User: The target is a DUF6894 family protein from Alphaproteobacteria.

Target sequence: MALYFFDTNDGDIFMEDDVGTEYSDLALVKVDAATTLAEIARDAVSKSVRRELSVAVRDELGPVLLTRMMFETIVLRNA

Starting nanobody, numbered sequentially: QVQLQESGGGLVQAGGSLRLSCTVSGRISGYSAAGWFRQAAGKGREFVAAMSWSSGRTYHTDSVKGRFTISKDSAKNTMYLQMNSLKPEDTAVYYCAHSPLGLRFLRNGRGVNWGQGTQVTVSS

Here is the predicted structure of the unmutated complex.
Amino acid sequence: MALYFFDTNDGDIFMEDDVGTEYSDLALVKVDAATTLAEIARDAVSKSVRRELSVAVRDELGPVLLTRMMFETIVLRNA
Amino acid sequence: QVQLQESGGGLVQAGGSLRLSCTVSGRISGYSAAGWFRQAAGKGREFVAAMSWSSGRTYHTDSVKGRFTISKDSAKNTMYLQMNSLKPEDTAVYYCAHSPLGLRFLRNGRGVNWGQGTQVTVSS
Repeated sequence: MALYFFDTNDGDIFMEDDVGTEYSDLALVKVDAATTLAEIARDAVSKSVRRELSVAVRDELGPVLLTRMMFETIVLRNA
Repeated sequence: QVQLQESGGGLVQAGGSLRLSCTVSGRISGYSAAGWFRQAAGKGREFVAAMSWSSGRTYHTDSVKGRFTISKDSAKNTMYLQMNSLKPEDTAVYYCAHSPLGLRFLRNGRGVNWGQGTQVTVSS
């Protein structure tokens, strides 16, 4: 088991994870980071036309992985 | 670190009502979640209810559905648990919980900041 910290950015608020979560396998960390990013996006998509979102994972030795996406809504119909 | 302060516990007769409050200090994102766990004497800490901070999506354990309602006041960064139709088996220490990683983490007690707890005692 190793302790990982999930720092999140929803394009408006950066949240440092100071609690941490234990995992036995890095593959599980990757899945949880990607799933968290998707949940952040679900919360964010109704609020903006463009956002950059990320989940950065670290352990005691430093950065481990970064997962990110950009969301953009472009209105194509002129009024 | 996010800090949590519970209040509102106490002694109440069966069938009665009680409202717990939890004030969350620190920065709170909309995708984070907050909720309540409880721990009866000699038992493990069990999930009671939770909500997503911005969406208001809620989840209650089956034993409290229809009796307990979770809500929030965003202006005060305060979450509430309204407990109605209380039963002796609801007697426990109630803990406020917050997860910056959202409802999925909170429901499973993972990545959770814990409050100090407030005693709720329901007499018959």

Expert: All structures and binding effects here are computed predictions, not laboratory measurements.

User: The binder's S29, in CDR1, rests against target M15. What does S29V do?

Expert: Predicted binding is stronger, so this candidate becomes the parent. Valine touches both I13 and M15 on the target, and probably suits that hydrophobic loop better than small, polar serine.

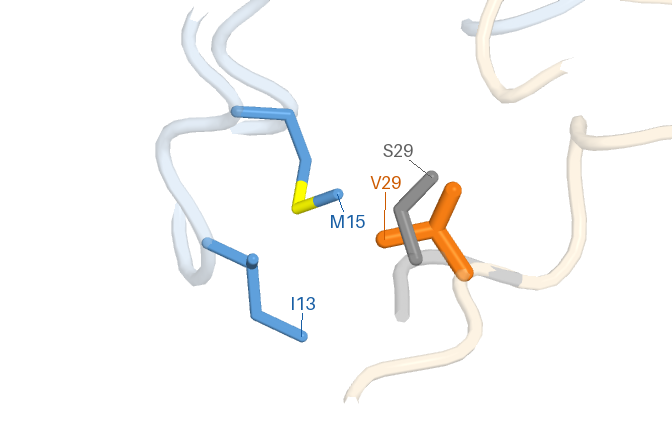
S29V beside target I13 and M15, with the old side chain gray, the new one orange and target residues blue. Here and below, any dashes link polar atoms that lie close in one sampled model; only those that persist from model to model count as bonds in the text.

User: In CDR3, R104 forms a salt bridge with target D32 and a hydrogen bond with T35. What about R104W?

Expert: It weakens predicted binding, and the parent stays. Tryptophan hydrogen-bonds to D32, lies against T35 and makes a backbone hydrogen bond with E39. The lost charge pair or the extra bulk may be the cost.

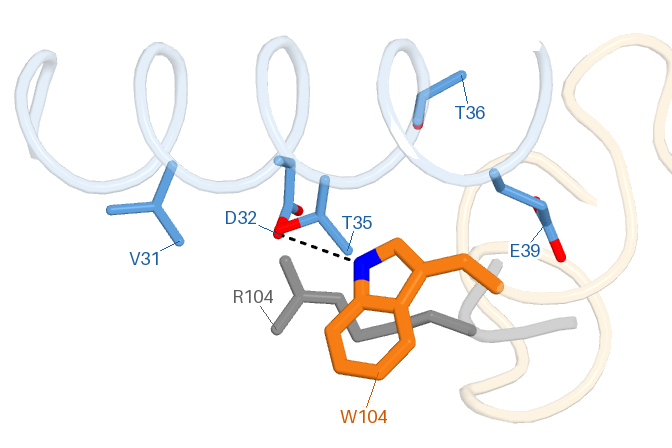
R104W with target D32, T35, T36 and E39.

User: Its neighbor F105 sits against target F6, T21 and D32. How does F105A fare?

Expert: Predicted binding is much weaker, so F105 stays. Alanine holds no lasting contact, which suggests the large ring is needed to span the target's strands and helix.

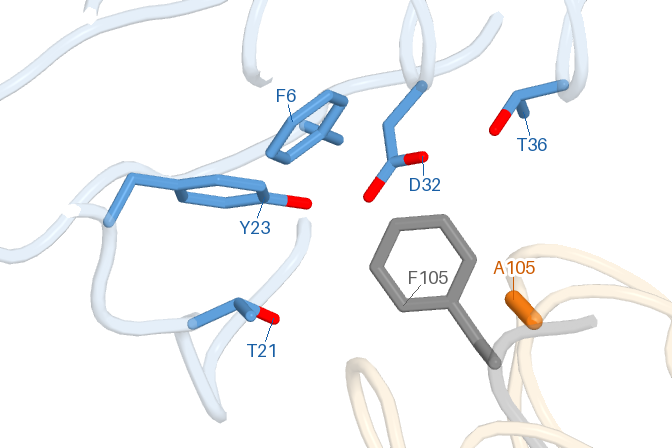
F105A with target F6, T21 and D32.

User: L103, also in CDR3, only grazes target E39. What happens with L103P?

Expert: Predicted binding is stronger, making this the new parent. Proline has no stable target contact, so it may help by stiffening the loop. Elsewhere, binder Y31 gains contact with target T36 but loses a hydrogen bond to T8.

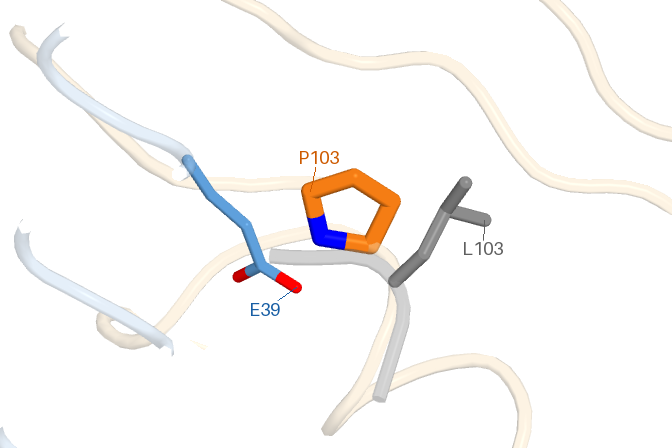
L103P near target E39.

User: Binder Y31 lies against target T36, E39 and I40, hydrogen-bonding to E39, while S55 in CDR2 brushes D43. And Y31S+S55E?

Expert: The pair is set aside, with much weaker predicted binding and no reliable placement on the target. Losing the ring or bringing a negative charge near D43 could each be responsible.

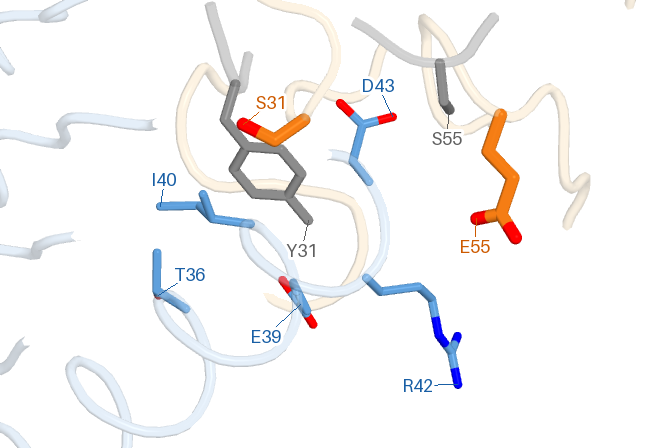
Y31S+S55E with target T36, E39, I40 and D43.

User: V29 now touches target I13, and G30 skims D10 and I13. What comes of V29T+G30Q?

Expert: Predicted binding is far weaker, the docking is uncertain, and the parent stands. Threonine adds polarity beside I13, while glutamine may crowd a spot that needs glycine's flexibility. Their effects cannot be separated.

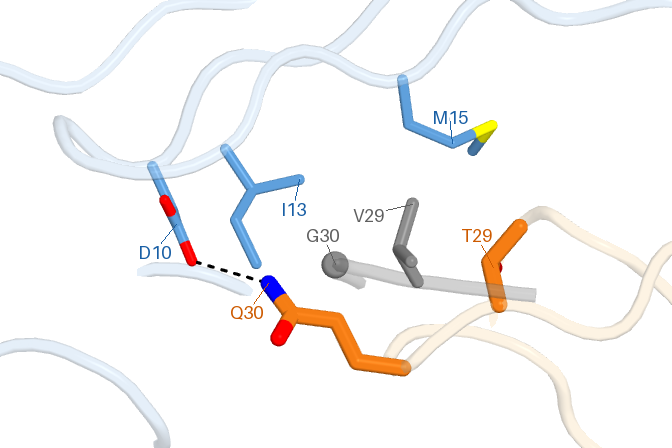
V29T+G30Q with target D10, I13 and M15.

User: In this parent, R104 pairs with target D32 and E39 and contacts T35 and T36, while F105 leans on D32. What about R104Y+F105L?

Expert: This candidate is dropped for much weaker predicted binding. Tyrosine hydrogen-bonds to D32, lies against D32 and T35, and makes a backbone hydrogen bond with E39. Leucine still touches D32. The lost salt bridges or the missing ring at 105 might be to blame.

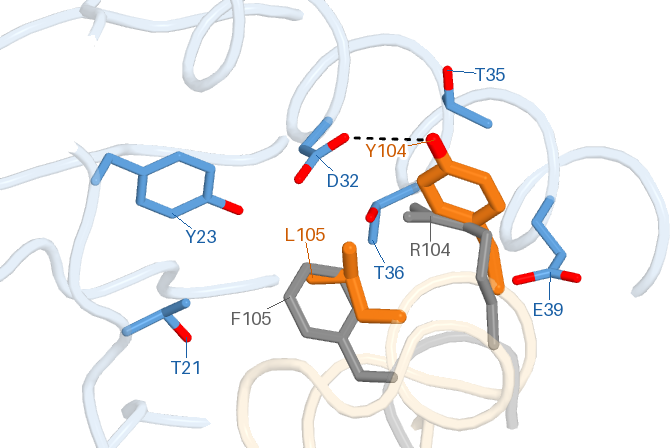
R104Y+F105L with target D32, T35, T36 and E39.

User: L101 in CDR3 touches target F6 and D17, and R104 has those same helix contacts. How does L101T+R104Y do?

Expert: Predicted binding is much stronger, and both substitutions enter the parent. Threonine keeps only the F6 contact, tyrosine repeats its contacts with D32, T35 and E39, and binder S55 gains a hydrogen bond to target D43. Neither substitution earns sole credit, but the salt bridges at 104 appear dispensable here, casting suspicion on F105L in the previous candidate.

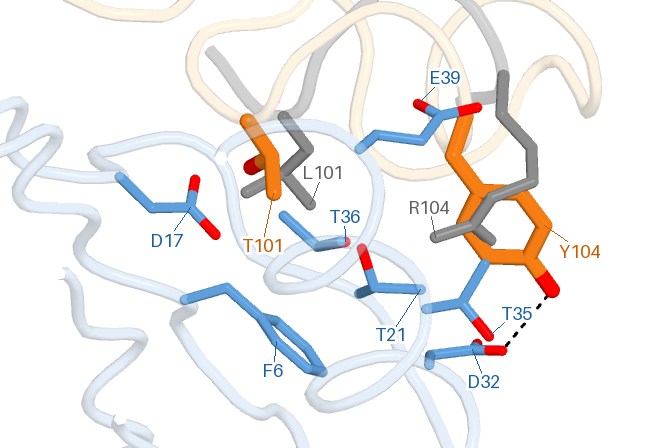
L101T+R104Y with target F6, D17, D32, T35 and E39.

User: V29 still rests on target I13. What does V29R change?

Expert: Predicted binding is about the same, so valine stays. Arginine only brushes target I13 and M15, suggesting that this position has room for a long, charged side chain.

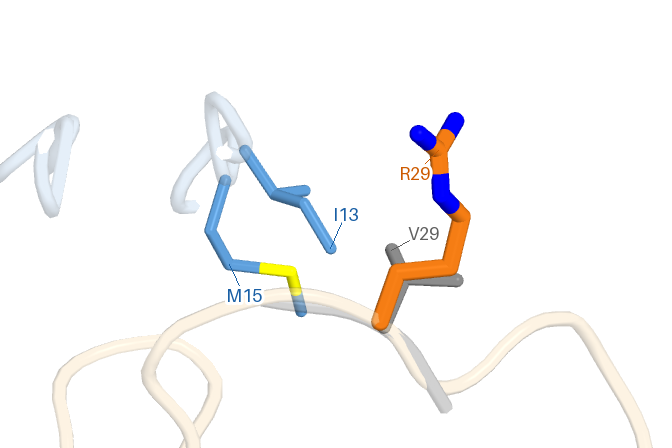
V29R beside target I13 and M15.

User: P103 makes glancing contact with target E39. And P103K?

Expert: Much weaker predicted binding rules it out. Lysine lands near target R42, another positive charge, and binder S55 and R107 lose their bonds to target D43 and E39, respectively. Repulsion and a looser loop are both plausible causes.

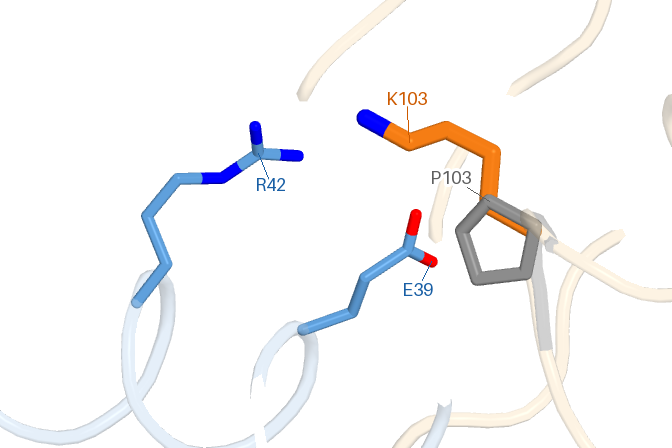
P103K with target E39 and R42.

User: G111 in CDR3 skims target V19, G20 and T21. What follows from G111E?

Expert: Predicted binding becomes far weaker, so glycine remains. Glutamate sits near the target's acidic D17, and binder F105 loses contact with T21. Repulsion and crowding probably both contribute.

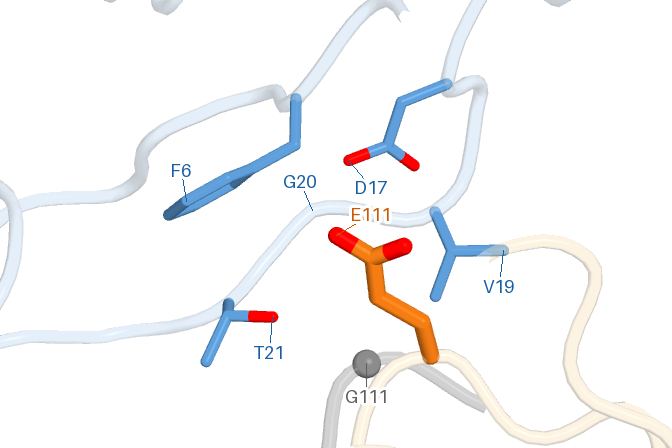
G111E with target D17, V19, G20 and T21.

User: Y104 hydrogen-bonds to target D32, lies against D32 and T35, and has a backbone bond with E39. What about Y104Q?

Expert: Predicted binding is much weaker, with no dependable binding position, and tyrosine is kept. Glutamine can also form hydrogen bonds, so it may lack the reach or surface to cover this helix.

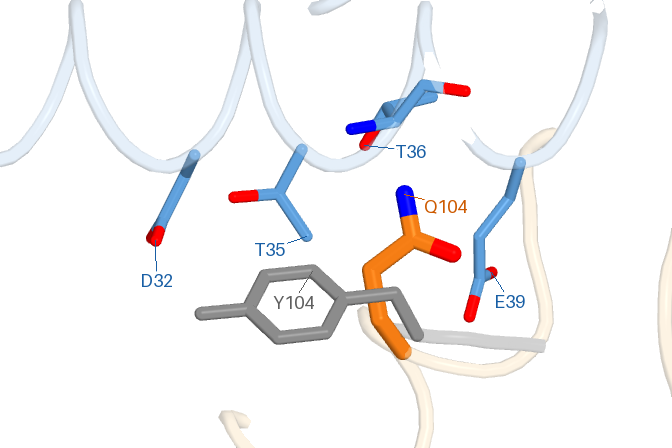
Y104Q laid onto the parent's pose, with target D32, T35 and E39.

User: Y31 now sits on target E39 and I40. How does Y31F compare?

Expert: Predicted binding is essentially unchanged, as is the parent. Phenylalanine touches both residues plus target T36, implying that the ring matters more than its hydroxyl.

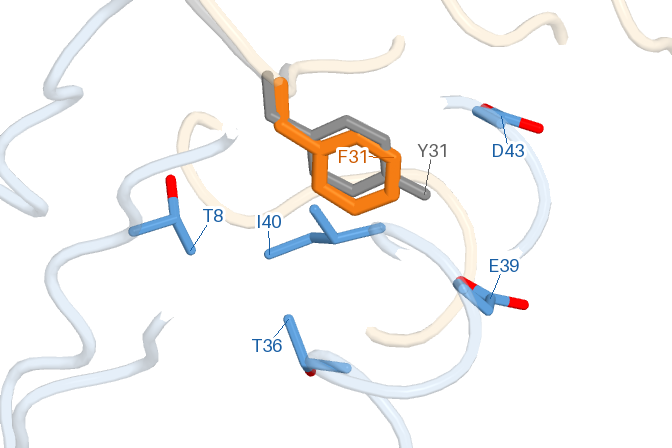
Y31F with target T36, E39 and I40.

User: Back at V29, which contacts target I13, what does V29L do?

Expert: Predicted binding holds level, and valine is retained. Leucine only grazes I13, so extra hydrophobic bulk seems to add nothing.

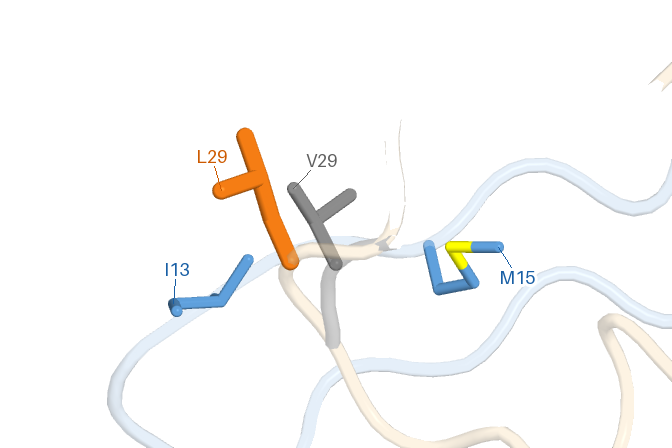
V29L beside target I13 and M15.

User: R57 in CDR2 pairs with target D43 while pressing against the like-charged R42, and Y104 contacts D32, T35 and E39. What about R57G+Y104P?

Expert: The parent stays, since predicted binding is far weaker and the complex is poorly defined. Glycine gives up a salt bridge, while proline removes the ring and the backbone's hydrogen-bond donor. Either could be enough.

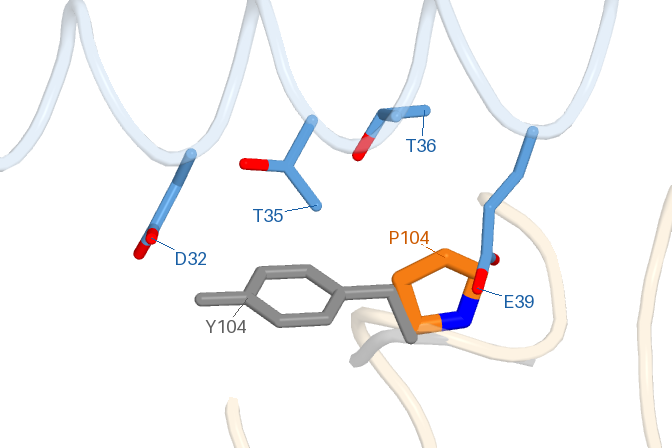
Y104P from this candidate, laid onto the parent's pose, with target D32, T35 and E39.

User: Y31 covers target E39 and I40, and V112 in CDR3 just reaches V19. How does Y31K+V112D turn out?

Expert: Predicted binding is much weaker, no trustworthy arrangement emerges, and neither is kept. Both put charges beside hydrophobic target residues, I40 and V19, a possible cause that cannot be pinned on either alone.

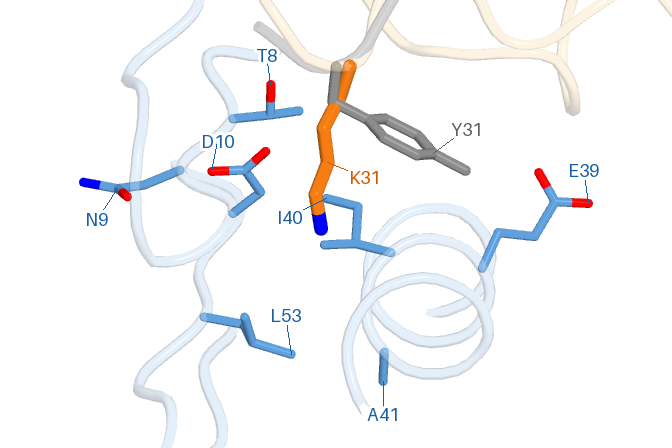
Y31K from this candidate, laid onto the parent's pose, with target E39 and I40.

User: N113 in CDR3 lightly touches target V19. And N113T?

Expert: Predicted binding is comparable, so asparagine stays. Threonine touches V19 just as lightly, consistent with a peripheral position.

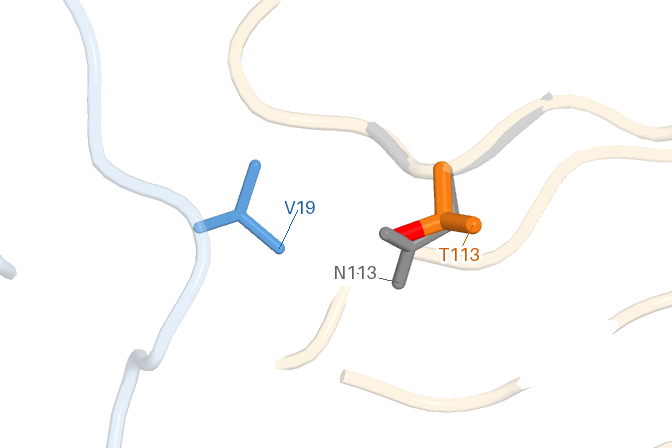
N113T near target V19.

User: Which design is best overall?

Expert: The one carrying S29V+L101T+L103P+R104Y. Its interface is confidently modelled, and its predicted binding is much stronger than the starting nanobody's.

Final sequence: QVQLQESGGGLVQAGGSLRLSCTVSGRIVGYSAAGWFRQAAGKGREFVAAMSWSSGRTYHTDSVKGRFTISKDSAKNTMYLQMNSLKPEDTAVYYCAHSPTGPYFLRNGRGVNWGQGTQVTVSS

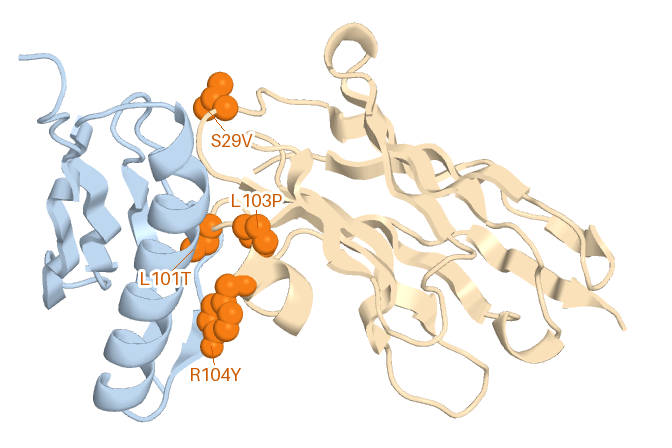
The whole final complex, with the target pale blue, the binder pale orange and side chains that differ from the start as orange spheres.

User: What does this target want from a binder?

Expert: The predictions favor aromatic rings along its helix and neighboring strands. Binder F105 spans target F6, T21 and D32, while Y104, introduced together with T101, covers T35 and hydrogen-bonds to D32. Position 31 takes tyrosine or phenylalanine against target E39 and I40. Proline is favored at 103, probably for loop shape, and valine, leucine and arginine do about equally well at 29, beside target I13.

Around these, binder R57, R107 and R110 pair with target D43, E39 and D32, respectively, and S55 hydrogen-bonds to D43, though none was changed alone.

The predictions argue against shrinking F105, placing tryptophan or glutamine at 104, and putting like charges together, as with lysine at 103 near target R42 or glutamate at 111 near target D17.